The target is an AMED_5909 family protein from Actinokineospora, possibly a single domain of it.

Target sequence: MTRRSKPTRSPESIRTLQQAHAYLEPRRPVDSAPAVERVAFFRESARIYAAVAETDRFHHHEALYWATREREHAQAAQAELDRGKGVARVARHA

Starting nanobody, numbered sequentially rather than by an antibody scheme: QVQLQESGGGLVQAGGSLRLSCAASGTIPSKNDSGWYRQAPGKQREWVAGINDIGLTHYADFVKGRFTISRDNAKNTVFLQMNSLKPEDTAVYYCNRWWWEGGKTINPWGKGTQVTVSS

Modelled complex:
Amino acid sequence: MTRRSKPTRSPESIRTLQQAHAYLEPRRPVDSAPAVERVAFFRESARIYAAVAETDRFHHHEALYWATREREHAQAAQAELDRGKGVARVARHA
Amino acid sequence: QVQLQESGGGLVQAGGSLRLSCAASGTIPSKNDSGWYRQAPGKQREWVAGINDIGLTHYADFVKGRFTISRDNAKNTVFLQMNSLKPEDTAVYYCNRWWWEGGKTINPWGKGTQVTVSS
């Protein structure tokens, strides 16, 4: 039996909307993932889609749609994280 | 497996209106993304409009306020109201939906409905 190697990837090489979707789909967190993970993912995906909007001319507006969507999700996850930090501050000395 | 079916296409004179519908055969979570695309013969399929999971809408530049995307979650249906139609709007119109479920993106597509705008 063989050891699995980690796949190599480079988000800097993403230039088309299809490439962005393919890169992000296996990395997308489940809804129950920790808020900190969801914030990190949605900020990165928003950045990737916004960059693609400038390099994939035919899909400019569709890429902007996705960038906006991911940004809204990042903001929602950040708000959740901020509320959890307030509660967790009281309990963190265990 | 969710299946999508577009309807409301047909032949219309320039300046006319059509309302496209995209109905789903199964249950779709209320939080979903929806889009309309079109493809004319010999051209690449192009994105027309989208409505995201919180109801925000976006349009391709060529729409110029002539089309409106909307969604009725109770009927599990997405609409495209098309006004001031031009011959260059002639195409097969497709809808899709997007949602995340069980660690996977679910992205079904409809089979399309023909829109023909005569001068």

All structures and binding effects here are computed, not measured.

## Candidate 1

G50D+D53L+Y59L alters the binder's second binding loop, CDR2. Gly50 grazes target Tyr65, Asp53 forms a salt bridge with target Arg69 and a hydrogen bond with His73, and Tyr59 has no steady contact.

This variant probably binds far less strongly than the starting nanobody, which remains the working design. The prediction yields no reliable pose. Leucine cannot replace Asp53's polar bonds, though the other substitutions may contribute.

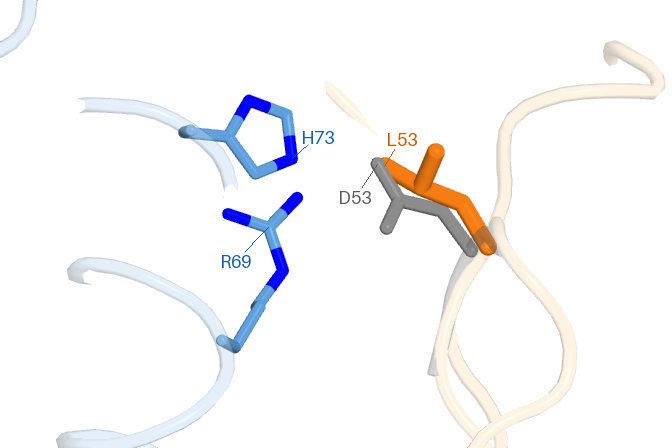
D53L on the earlier pose near target Arg69 and His73, with the old side chain gray, the new orange and target residues blue. Here and below, any dashes link polar atoms that lie close in one sampled model; some don't hold up in repeat predictions, and the text doesn't count them.

## Candidate 2

N52Y+I54L+Y59N also changes CDR2, where Asn52 rests against target Tyr65 and Ile54 brushes target Glu72.

Predicted binding under these substitutions is severely impaired. No dependable pose emerges. A tyrosine at binder position 52 may be too large to fit beside the target helix.

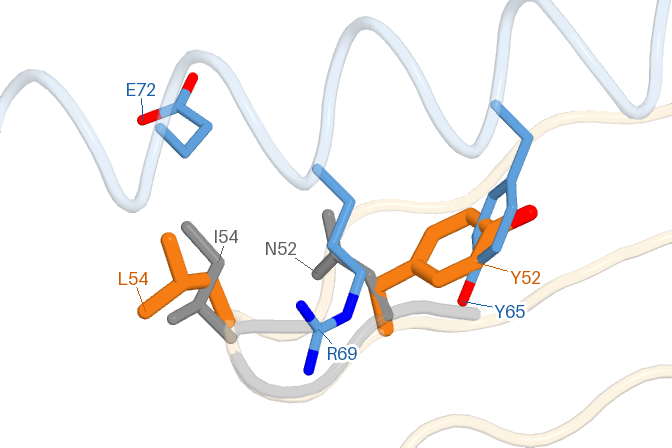
N52Y and I54L on the earlier pose, with target Tyr65, Arg69 and Glu72.

## Candidate 3

D33L+D53Y+W98V spans all three loops. In CDR1, Asp33 hydrogen-bonds to target Tyr65 and, like Asp53, pairs with target Arg69. In CDR3, Trp98 lies against target His21 and Trp66.

The variant's affinity is estimated to be far below the working design's. Its placement is uncertain, plausibly because both of the arginine's acidic partners disappear along with a large aromatic surface.

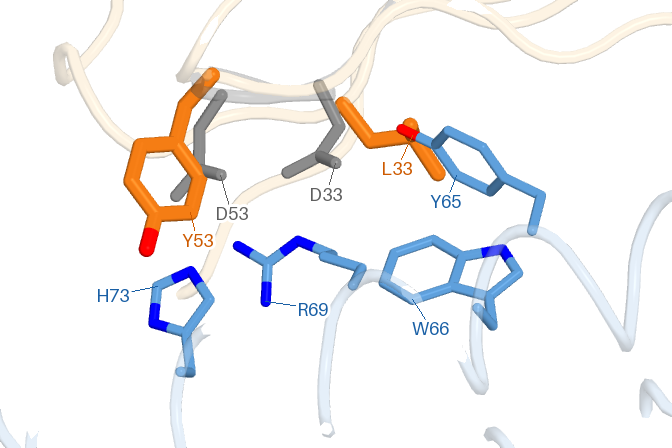
D33L and D53Y on the earlier pose, with target Tyr65, Arg69 and His73.

## Candidate 4

S34M+G50K+W100Q replaces Ser34 and Gly50, both barely reaching target Tyr65, and CDR3's Trp100, which leans on target Arg28.

Introduce these and you get a steep decline in predicted binding. The model settles on no pose. Long side chains could crowd the tyrosine, and glutamine lacks the broad ring that suits an arginine.

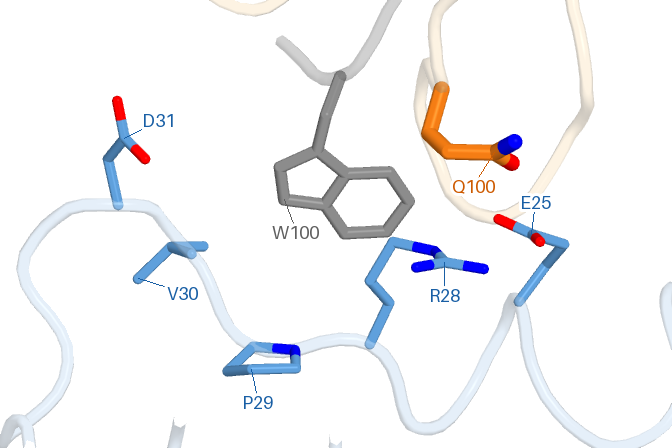
W100Q, with target Glu25, Arg28 and neighbouring residues.

## Candidate 5

D53H+Y59N+W98V revisits the binder's Asp53, partner of target Arg69 and His73, its noncontacting Tyr59, and Trp98, which touches target His21 and Trp66.

Compared with the working design, this combination is predicted to reduce affinity sharply. No trustworthy complex results. Histidine can hydrogen-bond but lacks the negative charge, and valine covers much less surface than tryptophan; either loss could matter.

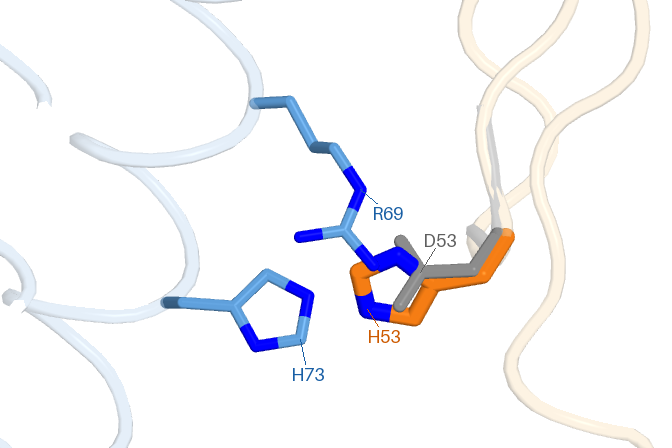
D53H on the earlier pose, with target Arg69 and His73.

## Candidate 6

N52T changes only the CDR2 asparagine that sits against target Tyr65.

As for N52T, the binder ends up binding better in the prediction, and this becomes the working design. Thr52 touches both Tyr65 and Arg69 on the target, although binder Asp53 loses its packing against target His73. A compact, branched side chain apparently fits this spot better.

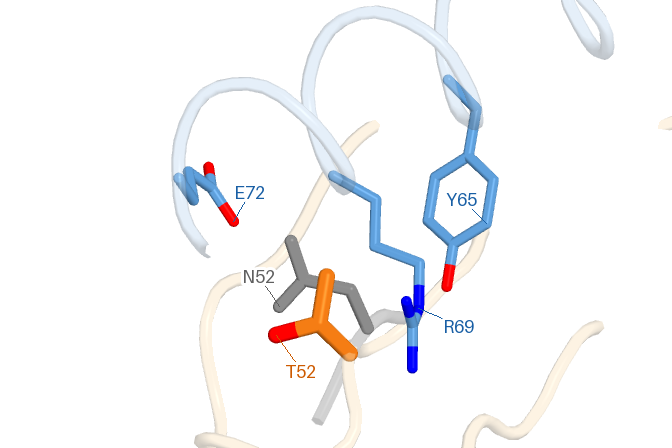
N52T, with target Tyr65, Arg69 and Glu72.

## Candidate 7

D33N+T52R replaces two binder residues that each contact target Tyr65 and Arg69.

The variant probably binds far less strongly, according to the model. It has no credible pose. Removing an acid and adding a long cation beside the target's arginine could turn attraction into repulsion.

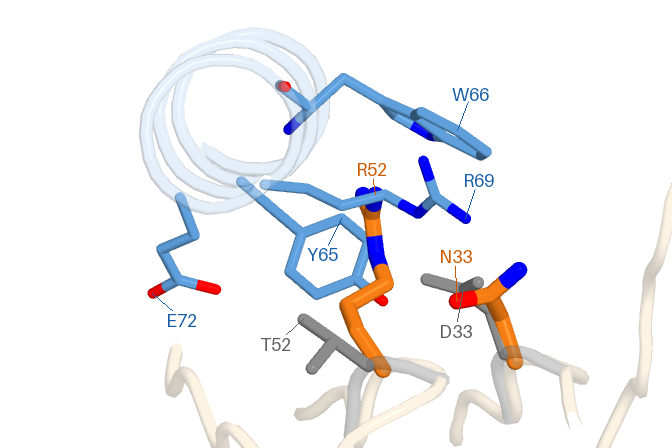
T52R and D33N on the earlier pose, with target Tyr65, Arg69 and Glu72.

## Candidate 8

I51V+H58M+W98F changes Ile51, now only skimming target Tyr65; His58, which lies against target Tyr65 and Thr68 and hydrogen-bonds to Glu72; and Trp98, beside target His21 and Trp66.

Predicted binding is improved, and all three substitutions enter the working design. Val51 makes a backbone hydrogen bond to target Tyr65. Met58 keeps histidine's packing without its hydrogen bond, and Phe98 retains only target Trp66. Elsewhere, binder Ile54 settles against target Glu72, and binder Asp61 gains hydrogen bonds to target His61. The interface may seat better overall, but no single substitution can take the credit.

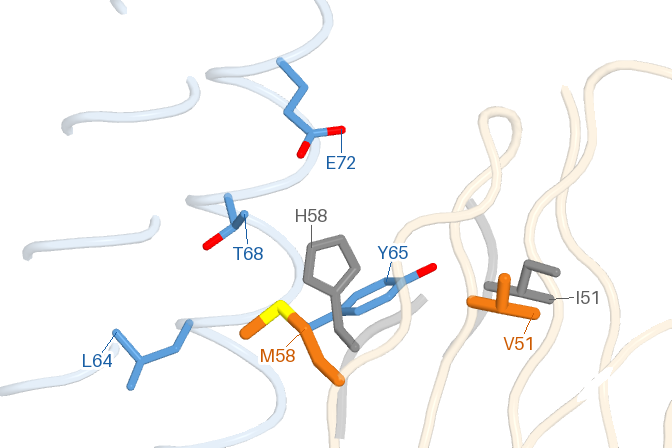
H58M and I51V, with target Leu64, Tyr65, Thr68 and Glu72.

## Candidate 9

D33S+F98N replaces the binder aspartate bonded to target Tyr65 and Arg69 and the phenylalanine against target Trp66.

Affinity is estimated to be much lower than the working design's. The pose is unresolved. Small, neutral polar residues presumably replace neither the salt bridge nor the aromatic packing.

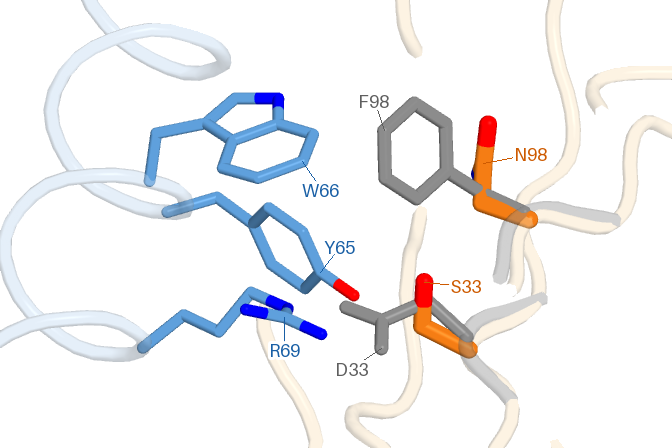
D33S and F98N on the earlier pose, with target Tyr65, Trp66 and Arg69.

## Candidate 10

S34H+I54V changes Ser34, at the edge of target Tyr65, and Ile54, which rests on target Glu72.

Introduce this pair and you get no real shift in predicted binding, so the working design stays. His34 makes no steady contact and Val54 hardly reaches the glutamate, suggesting that neither original contact contributes much.

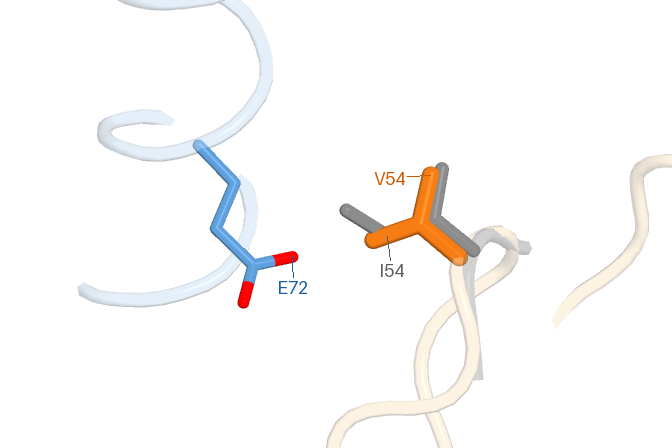
I54V, with target Glu72.

## Candidate 11

M58V+W100D replaces Met58, against target Tyr65 and Thr68, and Trp100, now against target Glu25 and Arg28.

Compared with the working design, the pair is predicted to reduce affinity greatly. Val58 reaches only the tyrosine, while Asp100 puts a negative charge near target Glu25. Lost packing and repulsion probably both contribute.

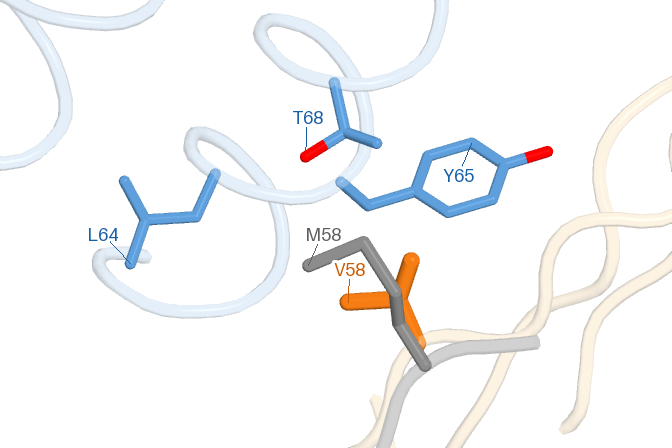
M58V, with target Leu64, Tyr65 and Thr68.

## Candidate 12

T52F+I54D changes Thr52, touching target Tyr65 and Arg69, and Ile54, touching target Glu72.

As for this pair, the binder ends up with much worse predicted binding. No convincing pose appears. Bulk at position 52 again looks unfavorable, and Asp54 could repel the target's glutamate.

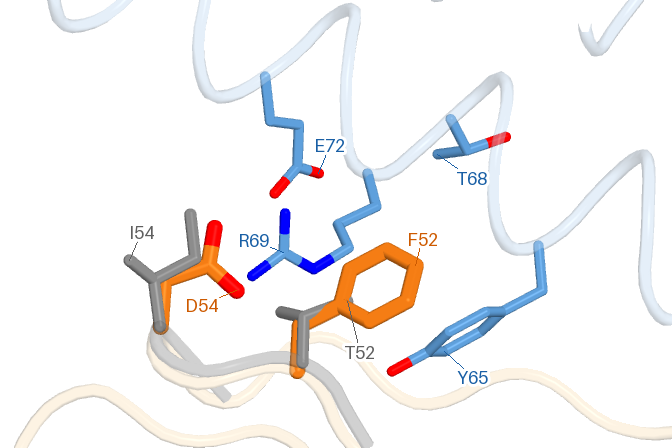
T52F and I54D on the earlier pose, with target Tyr65, Arg69 and Glu72.

## Candidate 13

Y59M replaces a CDR2 tyrosine with no lasting target contact.

The Y59M variant probably binds about as strongly in the model, and the working design is unchanged. Met59 also stays off the target. This tolerance hints that the losses in candidates 1, 2 and 5 arise from their other substitutions.

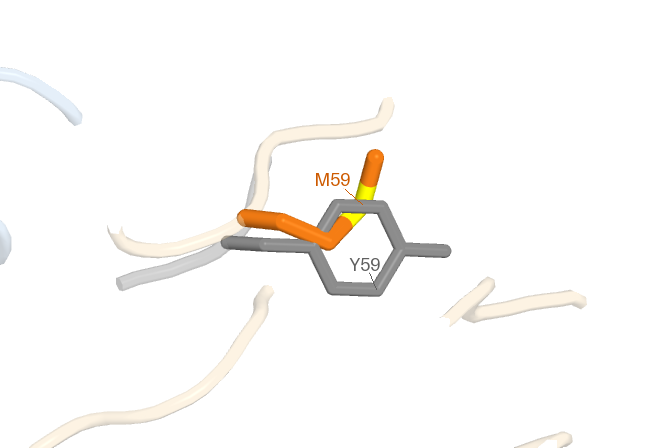
Y59M, with no target residue close enough to draw.

## Candidate 14

K31Y+D33E alters CDR1, where Lys31 grazes target Asp31 and Asp33 bonds to target Tyr65 and Arg69.

Predicted binding under these substitutions is badly impaired. The binder has no reliable placement. Glutamate keeps the charge, so aspartate's shorter reach may matter, although K31Y could also be responsible.

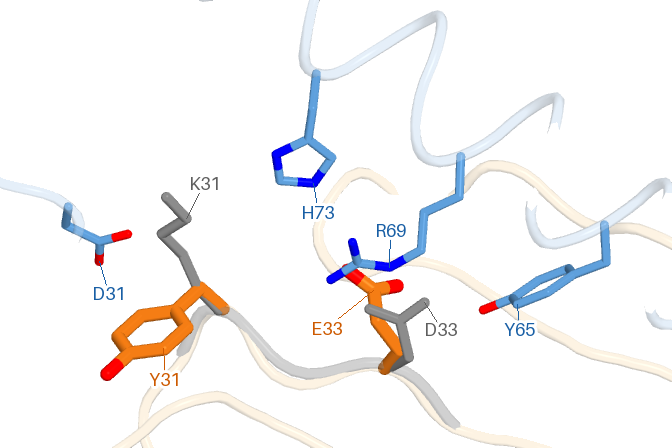
D33E and K31Y on the earlier pose, with target Asp31, Tyr65 and Arg69.

## Candidate 15

I54R+T105F replaces Ile54, against target Glu72, and CDR3's Thr105, now hydrogen-bonded to target Glu25.

Affinity is estimated to be higher than the working design's, and both substitutions are carried forward. Arg54 lies against target Glu72 without a salt bridge, while Phe105 scarcely touches Glu25. Binder Thr52 gains packing and a hydrogen bond with target Glu72, which also comes close to the like-charged binder Asp53. The arginine may offset that repulsion, but its effect is not isolated.

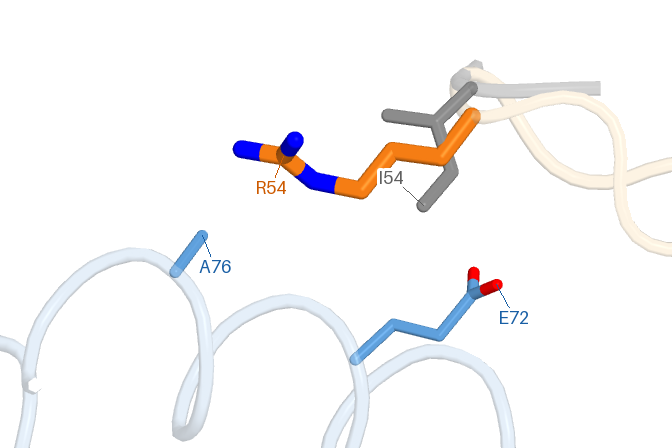
I54R, with target Glu72 and Ala76.

## Candidate 16

D33S+S34D+G50S changes Asp33, bonded to target Tyr65 and Arg69, along with Ser34 and Gly50, which brush that tyrosine.

Introduce these and you get a large decline in predicted binding. No firm pose is found. An acid one position along apparently cannot stand in for Asp33, and even serine may crowd position 50.

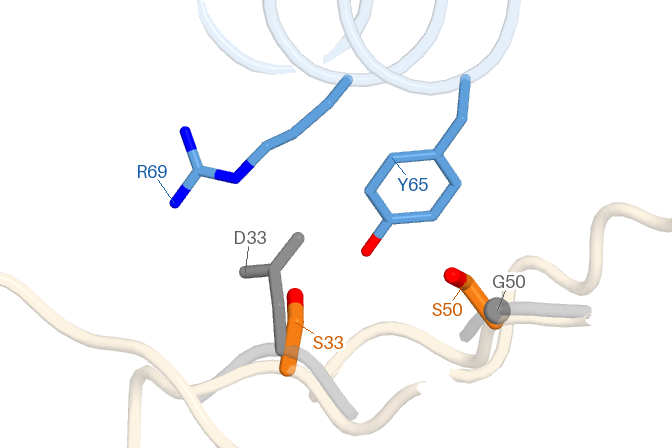
D33S and G50S on the earlier pose, with target Tyr65 and Arg69.

## Candidate 17

V51I+L56Y+F98M changes Val51, whose backbone bonds to target Tyr65; Leu56, against target Glu72; and Phe98, now against target Trp66 and Arg69.

Compared with the working design, this set is predicted to reduce affinity heavily. The pose is again uncertain. Earlier designs accommodate Ile51, so suspicion falls on the bulkier Tyr56 or the lost ring at position 98.

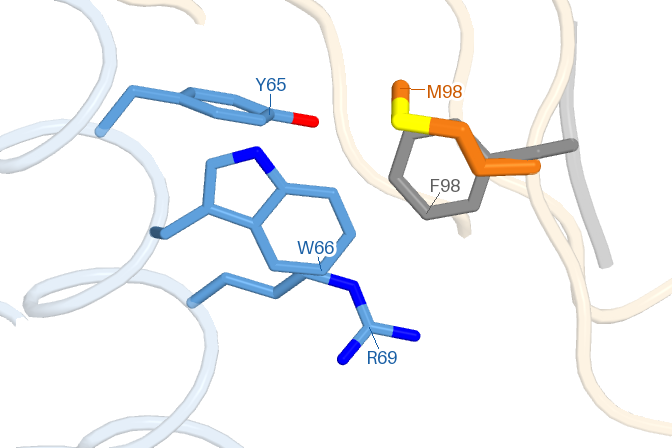
F98M on the earlier pose, with target Tyr65, Trp66 and Arg69.

## What the predictions favor

The best design is candidate 15, carrying I51V+N52T+I54R+H58M+W98F+T105F. It has a confidently modelled interface and far better predicted binding than the starting nanobody.

Final sequence: QVQLQESGGGLVQAGGSLRLSCAASGTIPSKNDSGWYRQAPGKQREWVAGVTDRGLTMYADFVKGRFTISRDNAKNTVFLQMNSLKPEDTAVYYCNRFWWEGGKFINPWGKGTQVTVSS

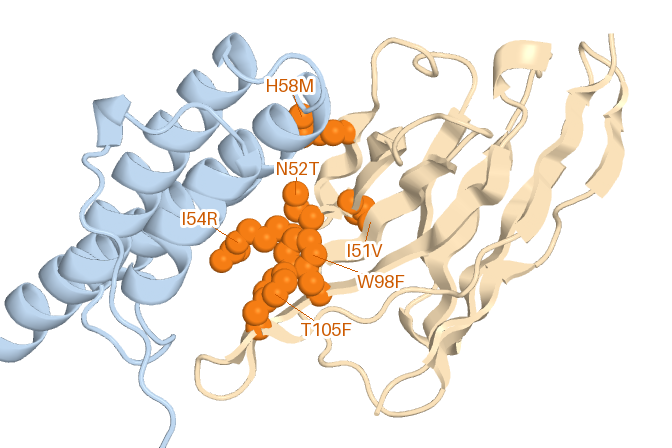
The final complex, with the target pale blue, the binder pale orange and substituted side chains as orange spheres.

The interface centres on the target helix bearing Tyr65, Trp66, Arg69 and Glu72. The predictions favor binder aspartates at 33 and 53, both paired with target Arg69, and compact threonine at 52, the only substitution with an isolated gain. They also favor aromatic residues at 98 and 100, covering target Trp66 and Arg28. Methionine at 58 suits the surface of target Leu64, Tyr65 and Thr68, and arginine at 54 appears to suit target Glu72. The binder's framework adds contacts never varied here: Tyr37, Trp47 and Asp61 engage target His61 and Glu62, while Gln44 and Glu46 meet target Phe58.

The predictions argue against replacing either central aspartate, enlarging binder positions 50 or 52, losing the rings at 98 or 100, or placing new acids near target Glu25 or Glu72. These warnings come from combined substitutions, so each remains an inference.